# Substitutions in an antibody Fv designed against PHIKZ252

Target sequence, PHIKZ252: MKYVFSLIITMVAMSVNAQPVTVSSCYVLHSLAKNMVQFYTNGGEPLEMYAILQDELSIAIDKNQSDKALAINIALDNVDVIYQNLTDPALKLLAKSEGSDLGEMLTEKLSNGCFNIVGEELYDN

Starting Fv sequence: VH: QVQLQQSGPRLVRPSQTLSLTCAISGDSFNSKTIYWSWIRQSPSRGLEWLGRTTPIYEGLNDYAVSVKSRITVNPDTSRNQFTLQLNSVTPEDTALYYCARSRRVTSPFDIWGQGTLVTVSS VL: QSALTQPASVSGSPGQSITISCTGTSSDIGFSNYVSWYQQHPDKAPKVLLYEVSKRPSGVSSRFSGSKSGNTASLTISGLQAEDQADYHCSSYAVPRSQVFGGGTKLTVL

Here is the predicted structure of the unmutated complex.
Amino acid sequence: MKYVFSLIITMVAMSVNAQPVTVSSCYVLHSLAKNMVQFYTNGGEPLEMYAILQDELSIAIDKNQSDKALAINIALDNVDVIYQNLTDPALKLLAKSEGSDLGEMLTEKLSNGCFNIVGEELYDN
Amino acid sequence: QVQLQQSGPRLVRPSQTLSLTCAISGDSFNSKTIYWSWIRQSPSRGLEWLGRTTPIYEGLNDYAVSVKSRITVNPDTSRNQFTLQLNSVTPEDTALYYCARSRRVTSPFDIWGQGTLVTVSS
Amino acid sequence: QSALTQPASVSGSPGQSITISCTGTSSDIGFSNYVSWYQQHPDKAPKVLLYEVSKRPSGVSSRFSGSKSGNTASLTISGLQAEDQADYHCSSYAVPRSQVFGGGTKLTVL
């Protein structure tokens, strides 16, 4: 037995990237979207949000929390679109004219989009 | 094997709308998980990303700032295709136009159409 | 004016190594590892060489390697071959939700 190599570090990364979307991931994503909206409303910006979510992703991977890690990856893909729409004067005016909370609308659109893809495999490349 | 086949007119007059179609074969159009983009290439500007579908956020496509006021990208799942409309074109819109696929908003474009050279001139 | 800066041309002889730089900002290359490289032969669409700085898709030679430091990414081609003569483009995800490209580098193999 000349060479015995452990691939432990590569196995954790691969398991996160090969998971289908679950209902559990979408509930986590709904909470993440609400937190992003609150963060931006309090004056936070996209680069800070990227840093926060990337750190949370590392923790979720280290704890083998596959559903949470997938939800965080989806949130990362939507950091900017939530910010851009939350701060868009035309969308703010439209939501106000309809008696709607723009932050809640954006949160619900993202979570509903997630529920519509339950069962699909994301990031499996 | 996924292939992207482009079609549309190659000569457009200034102020008109440029319209191109990208047909997807070998895979079902999947607006739920795949990002479909338009990219153009010119000698003076190089490669420029123009816009993409956003599968999770229905109806909220991403567009480059430089064209945001003039561009629309429309998916058509019943025909396994998507389209580019660029309004009010000028000679600066002369370019080789590509459609392309990415699996993530942050991922590279791993499949490209054959390209359509569009000339905008009188 | 491309958002990312590449040299307009580089050259090398068969068997040599060359490096192509790609410089951006903290909003694109600097903030993450979402950096890609494309090879484009005349009259053909670009083809992915590298993604996430240094990862190779299946079928791409290990002669192509990538690295990043700060706001600058680099593509290195070792053991140059005649078929490497092409245009090379870098790209990066850019905040907010866009893709930006370098101006392209024409590689000539002497």
């Amino acid at each position: 037995m000349k060479y015995v190599f452990s691939l432990i570090i590569t196995m954790v990364a691969m398991s996160v990237n090969a998971q289908p979307v679950t209902v559990s991931s979408c509930y986590v994503l709904h909470s993440l979207a609400k937190n992003m909206v609150q963060f931006y409303t309090n004056g936070g910006e996209p680069l800070e949000m990227y840093a926060i979510l990337q750190d949370e992703l590392s923790i979720a991977i280290d704890k083998n929390q596959s559903d949470k890690a997938l939800a965080i990856n989806i949130a990362l893909d939507n950091v900017d679109v939530i910010y851009q729409n939350l701060t868009d004067p035309a969308l703010k005016l439209l939501a106000k004219s309809e008696g709607s909370d723009l932050g809640e609308m954006l949160t619900e659109k993202l979570s509903n989009g997630c529920f519509n893809i339950v069962g699909e495999e994301l990031y499996d490349n | 094997q996924v292939q992207l086949q482009q079609s549309g007119p190659r000569l457009v007059r200034p102020s008109q709308t440029l319209s191109l179609t990208c047909a997807i074969s070998g895979d079902s159009f999947n607006s739920k998980t795949i990002y479909w983009s338009w990219i153009r290439q010119s000698p003076s500007r190089g490669l420029e990303w123009l816009g993409r579908t956003t599968p999770i956020y229905e109806g909220l496509n991403d567009y480059a700032v430089s064209v945001k006021s003039r561009i629309t990208v429309n998916p058509d799942t019943s025909r396994n295709q998507f389209t580019l409309q660029l309004n009010s074109v000028t000679p600066e819109d002369t370019a080789l136009y590509y459609c392309a696929r990415s699996r993530r908003v942050t991922s590279p474009f791993d499949i490209w159409g054959q390209g359509t050279l569009v000339t905008v001139s009188s | 004016q491309s958002a990312l800066t590449q040299p307009a041309s580089v050259s090398g002889s068969p068997g040599q190594s060359i490096t192509i730089s790609c410089t951006g900002t903290s909003s694109d290359i600097g903030f993450s590892n979402y950096v890609s490289w494309y090879q484009q032969h005349p009259d053909k669409a670009p083809k992915v060489l590298l993604y996430e700085v240094s990862k190779r898709p299946s079928g791409v030679s290990s002669r192509f390697s990538g690295s990043k430091s700060g706001n600058t990414a680099s593509l290195t081609i070792s053991g140059l071959q005649a078929e490497d003569q092409a245009d090379y483009h870098c790209s990066s995800y850019a905040v907010p939700r866009s893709q930006v490209f370098g101006g392209g580098t024409k590689l000539t193999v002497l």

The site is mostly helical. The heavy chain (VH) sets CDR-H2 against target V81, I82 and the stretch from L106 to I117, while CDR-H3 reaches D77 and the loop around Y123. The light chain (VL) meets L47, Y50 and the acidic pair D77 and D80.

Binder residues are marked VH or VL, and unmarked residues belong to the target. Numbering is sequential along each chain. All structures and outcomes here are model predictions, not experimental results. Each trial is compared with the parent sequence, meaning the best design so far.

## Trial 1

Problem: Do VH I56V and VL P96L together make a better or a worse predicted binder?

Solution: A worse one. In the parent sequence, VH I56 rests against G113 and I117, and VL P96 against D80. Valine shortens the first side chain, while leucine frees a backbone that proline restrains. The variant cannot be placed reliably on the target, so its contacts cannot show which substitution is responsible.

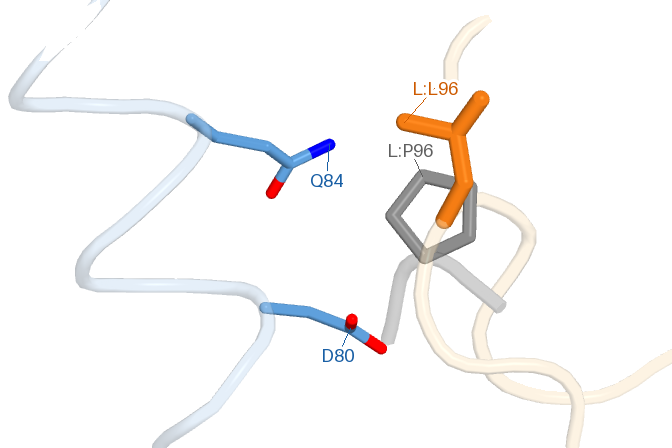
VL P96L near target D80 and Q84, with the variant laid onto the parent's pose (old side chain gray, new one orange, target residues blue). Dashes in these pictures mark polar contacts in a single prediction; the text follows the consensus of the predictions, so the two can differ.

## Trial 2

Problem: How does VL Y93F affect the computed thermodynamic favourability of binding?

Solution: It goes up sharply, and the variant becomes the parent sequence. Removing the hydroxyl ends hydrogen bonds to Y50 and D80, but the ring still lies against Y50. The Fv shifts, bringing VH D62 onto V81 while VL P96 and VL R97 lose contacts. The hydroxyl may have held the Fv in a less favourable position.

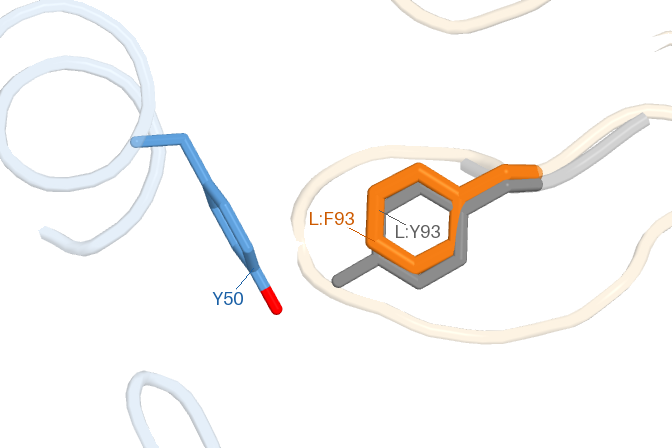
VL Y93F beside target Y50, with the old binder laid onto the new pose.

## Trial 3

Problem: Do VH Y57L and VH R104G leave predicted binding intact?

Solution: No, they impair it severely, and no reliable pose emerges. In the parent sequence, VH Y57 nestles among N78, V81, I82, L106, K109 and L110 and hydrogen-bonds to the L106 backbone. VH R104 hydrogen-bonds to N73, touches Y123 and forms a salt bridge with D77. Neither replacement can supply those side-chain polar bonds, though their separate costs are unknown.

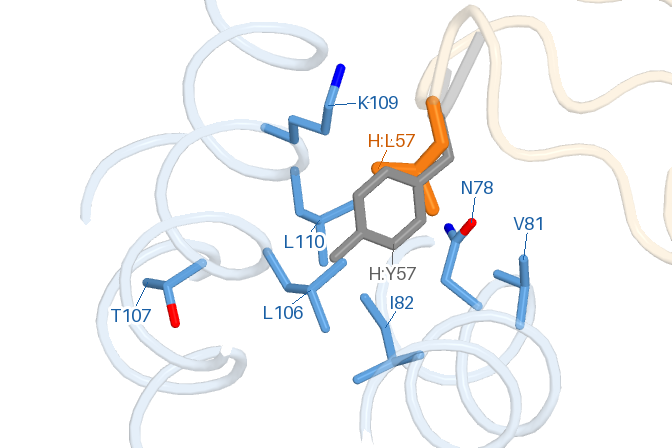
VH Y57L among target N78, V81, I82, L106, K109 and L110.

## Trial 4

Problem: Indicate whether VH R104Q raises, lowers or preserves modelled binding.

Solution: It lowers it greatly. Glutamine keeps the Y123 contact but loses the D77 salt bridge and the N73 hydrogen bonds. The pose moves, and VH D62 leaves V81. This parent sequence seems to depend on a polar attachment around D77, and nothing replaces it.

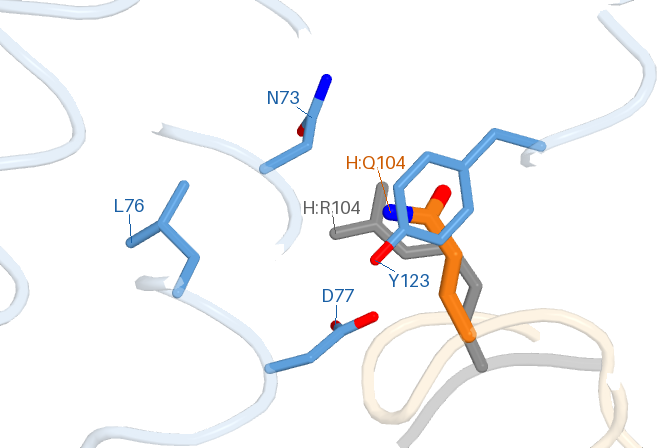
VH R104Q with target N73, L76, D77 and Y123.

## Trial 5

Problem: Would VH T33I with VL F93R be expected to disrupt binding?

Solution: No, predicted binding is greatly enhanced, and both are carried forward. VH I33 keeps threonine's contact with L122 and adds I117, matching a nonpolar side chain to a nonpolar patch. VL R93 trades ring packing against Y50 for a salt bridge with D80 and a hydrogen bond to the L76 backbone. As the Fv resettles, VL S98 bonds to D80, and VH Y57 gains G113 but loses V81, I82 and its L106 hydrogen bond. Either substitution, or both, could account for the gain.

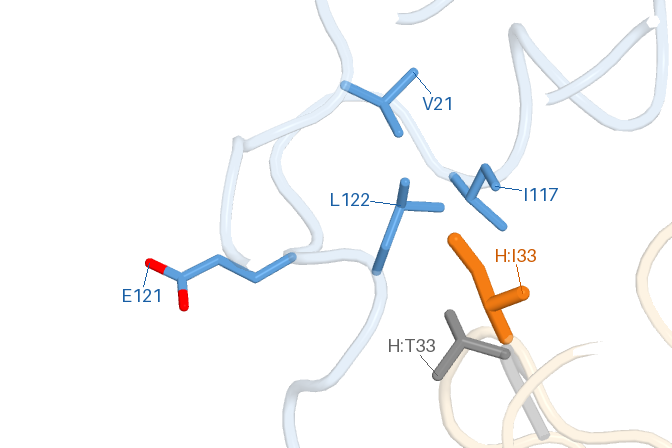
VH T33I with target V21, I117, E121 and L122.

## Trial 6

Problem: Would dropping VL P96L from a test panel mean missing a better predicted binder?

Solution: No, it is predicted to bind about the same, so the parent sequence stays. Leucine keeps the backbone hydrogen bond to Q84, adds one to D80 and touches P46 and Y83. However, VL V95 loses P46 and L47, so gains and losses may cancel. This casts suspicion on VH I56V in trial 1, although the parent sequence differs.

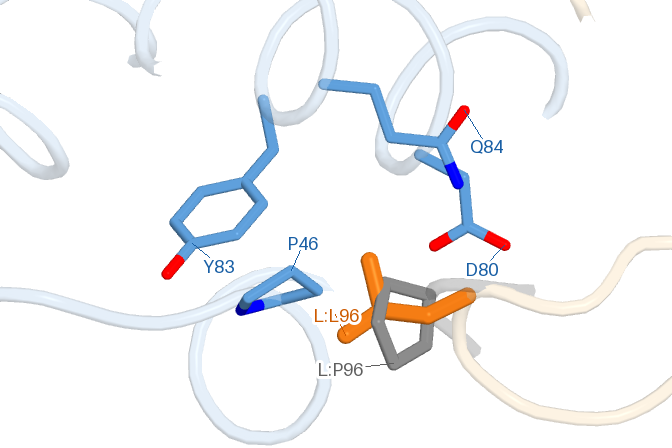
VL P96L with target P46, D80, Y83 and Q84.

## Trial 7

Problem: Does VL V95Y turn this Fv into a better or a worse predicted binder?

Solution: A worse one. Tyrosine retains valine's contacts with P46 and L47 and adds a hydrogen bond to E45. Nearby, VL R93 loses its bond to the L76 backbone, and VL S98 its bond to D80. The bulky ring may unsettle CDR-L3 by more than the new contacts repay.

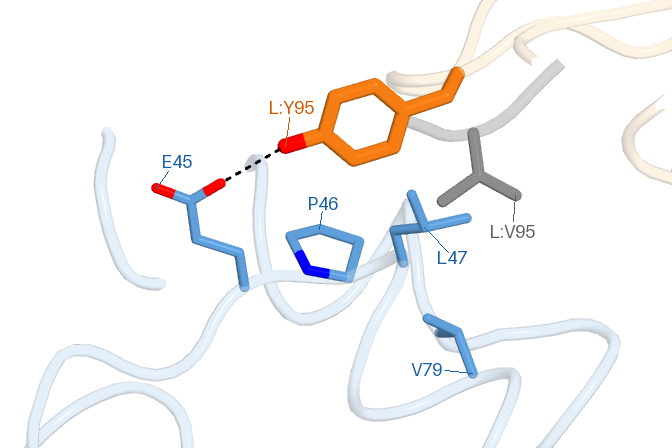
VL V95Y with target E45, P46, L47 and V79.

## Trial 8

Problem: How is the computed favourability of binding affected by VH G59A?

Solution: It goes down steeply. Glycine only grazes N85 and K109, alanine grazes K109, and the bond from VL S98 to D80 disappears. These small changes do not explain so large a loss. CDR-H2 may need a backbone shape that glycine adopts more easily.

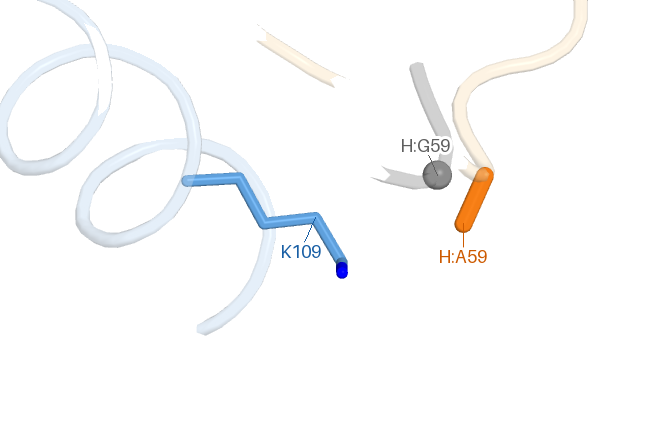
VH G59A beside target K109.

## Trial 9

Problem: Does VH L60G leave modelled binding intact?

Solution: No, it impairs it badly. Leucine covers V81, whereas glycine merely brushes N85. The Fv shifts, separating VH I33 from I117 and VH Y57 from N78. Leucine probably provides a hydrophobic support that helps seat the heavy chain.

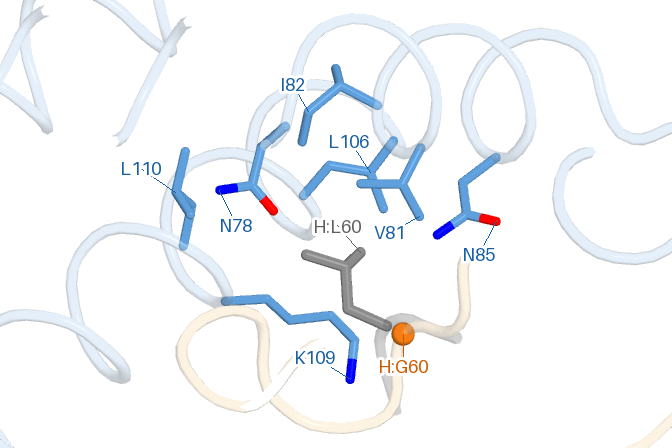
VH L60G with target N78, V81, I82, N85 and K109.

## Trial 10

Problem: Indicate whether VH L60V with VH R103I raises, lowers or preserves predicted binding.

Solution: The pair lowers it. In a shifted pose, VH V60 meets K109 instead of V81. VH I103 lies against Y123, where arginine only skimmed L122 and D124, and VH R104 loses Y123. A cost for leaving V81 would agree with trial 9, but neither substitution is isolated here.

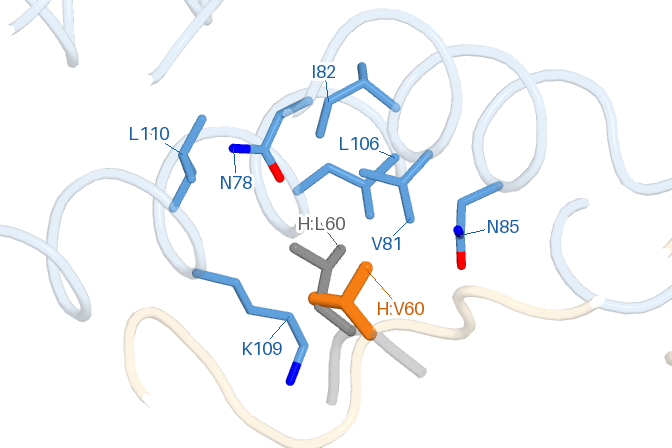
VH L60V with target V81, I82, N85, L106 and K109.

## Trial 11

Problem: Would VH R104I with VL S98N be expected to disrupt binding?

Solution: No, predicted binding looks undisturbed, and the parent sequence stays. VH I104 gives up the D77 salt bridge and Y123 for contact with L122, while VL N98 loses serine's hydrogen bond to D80. Meanwhile, VH Y35 and the VH V105 backbone form hydrogen bonds to D77. That compensation, or the presence of VL R93, may explain the contrast with trial 4.

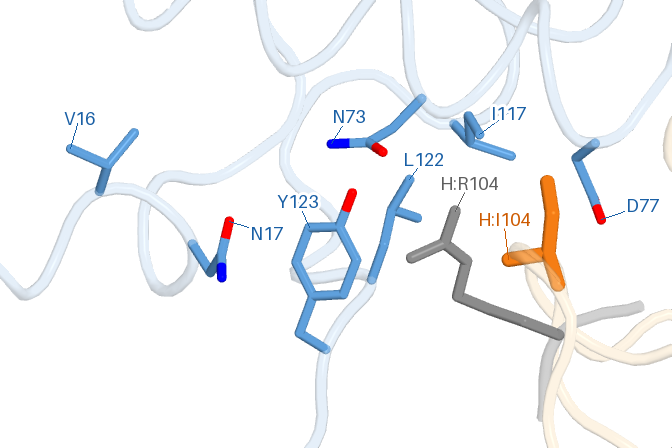
VH R104I with target N73, D77, I117, L122 and Y123.

## Trial 12

Problem: Would dropping the variant with VH I33T and VH E58T mean missing a better predicted binder?

Solution: No, predicted binding declines sharply. VH T33 keeps L122 but loses I117, while VH T58 preserves the backbone hydrogen bond to K109. VH Y57 also leaves G113. Reduced hydrophobic packing would fit trial 5, but removing a negative charge near K109 could matter too.

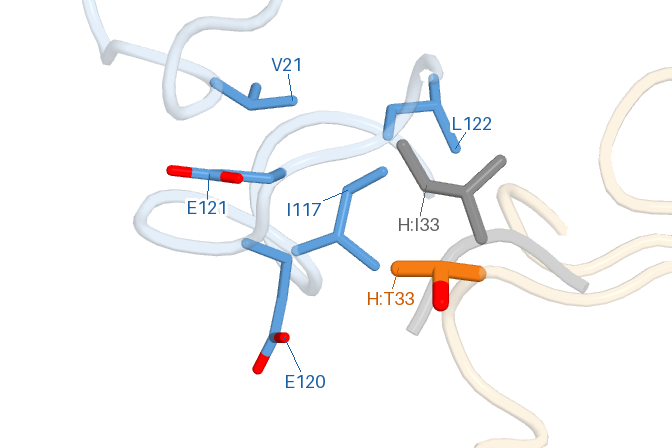
VH I33T with target V21, I117, E120, E121 and L122.

## Trial 13

Problem: Does VH T106H make a better or a worse predicted binder?

Solution: A better one, which becomes the parent sequence. Threonine has no consistent target contact, whereas histidine lies against D77 and hydrogen-bonds to its backbone. VL Y34 gains a hydrogen bond to D77, and VL R93 also touches it. This shared hold appears to outweigh the loss of the salt bridge from VH R104.

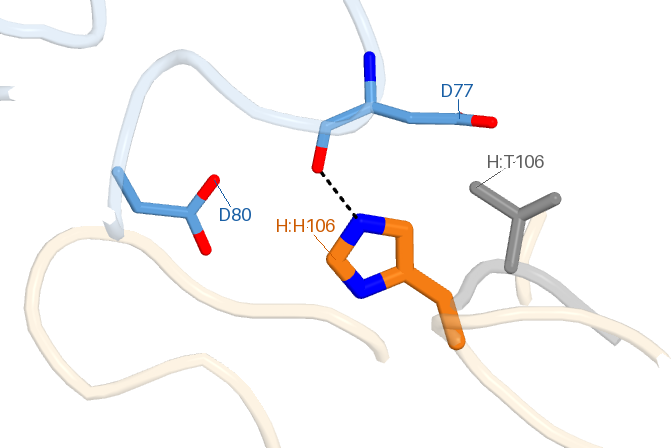
VH T106H with target D77 and D80.

## Trial 14

Problem: How does VL R93Y affect the computed favourability of binding?

Solution: It goes down greatly. Tyrosine touches Y50 and hydrogen-bonds to Y50 and D80, as in the starting design, but forfeits arginine's D80 salt bridge, L76 backbone bond and D77 contact. The pose shifts, and VH H106 and VL Y34 lose their bonds to D77. A flexible, positive side chain appears to suit this acidic stretch much better.

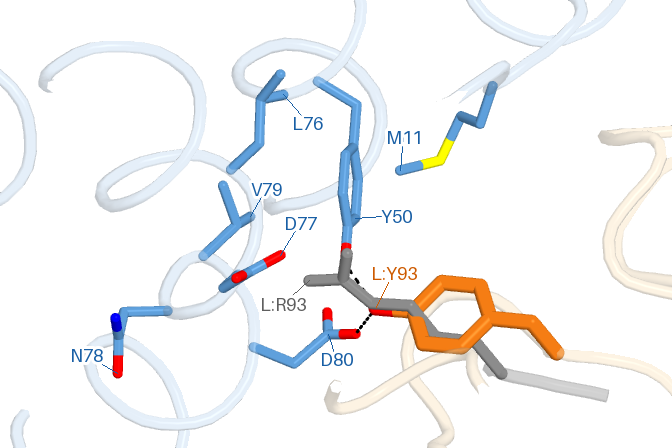
VL R93Y with target Y50, L76, D77 and D80.

## Trial 15

Problem: Does VH N61H leave predicted binding intact?

Solution: Yes, essentially untouched, and the parent sequence stays. Both residues hydrogen-bond to N85 through their backbone, which probably explains the tolerance. Histidine adds a contact with L91 without evident benefit.

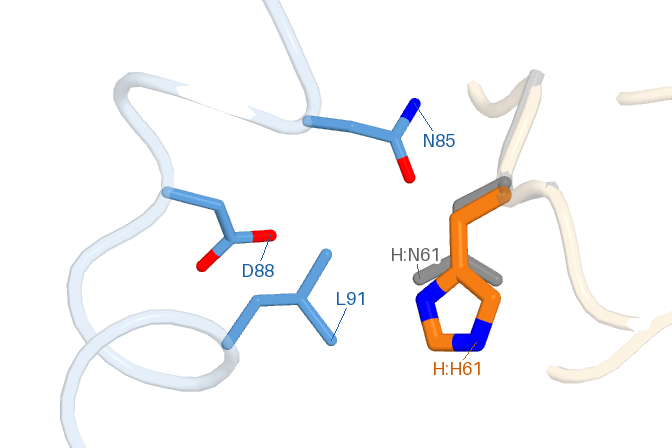
VH N61H with target N85, D88 and L91.

## Trial 16

Problem: Indicate whether VL V95L raises, lowers or preserves modelled binding.

Solution: It preserves it, and the parent sequence stays. Leucine keeps P46, L47 and D80 and also reaches Y50 and V79. Taken with trial 7, this suggests that valine already supplies the useful packing, and that leucine fits more easily than tyrosine.

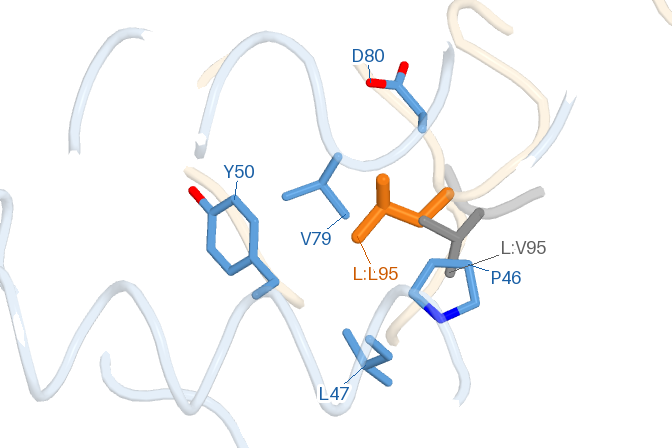
VL V95L with target P46, L47, Y50, V79 and D80.

## What the target wants from a binder

The best design comes from trial 13. It differs from the start by VH T33I, VH T106H and VL Y93R, and is predicted to bind far better, with a confidently modelled interface.

Final Fv sequence: VH: QVQLQQSGPRLVRPSQTLSLTCAISGDSFNSKIIYWSWIRQSPSRGLEWLGRTTPIYEGLNDYAVSVKSRITVNPDTSRNQFTLQLNSVTPEDTALYYCARSRRVHSPFDIWGQGTLVTVSS VL: QSALTQPASVSGSPGQSITISCTGTSSDIGFSNYVSWYQQHPDKAPKVLLYEVSKRPSGVSSRFSGSKSGNTASLTISGLQAEDQADYHCSSRAVPRSQVFGGGTKLTVL

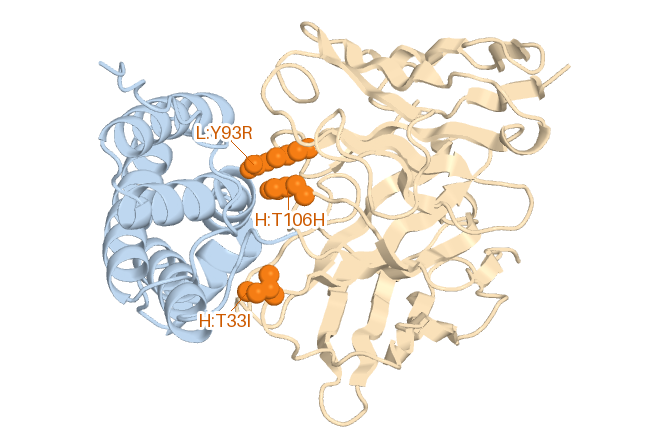
The whole final complex, with the target pale blue, the binder pale orange and side chains that differ from the start as orange spheres.

At the acidic helix bearing D77 and D80, the predictions favour arginine at VL 93 and histidine at VH 106, supported by VL Y34. Around that centre they favour hydrophobic cover: VH L60 on V81, and valine or leucine at VL 95 on P46 and L47. The best design also sets VH I33, VH I56 and VH Y57 along L110, G113, I117 and L122, although those positions are tested only in paired substitutions.

The predictions argue against tyrosine at VL 93 or VL 95, alanine in place of VH G59, shortening VH L60, and removing VH R104 unless other residues engage D77. Extra contacts from VH 61, VL 95 or VL 96 bring no clear predicted gain.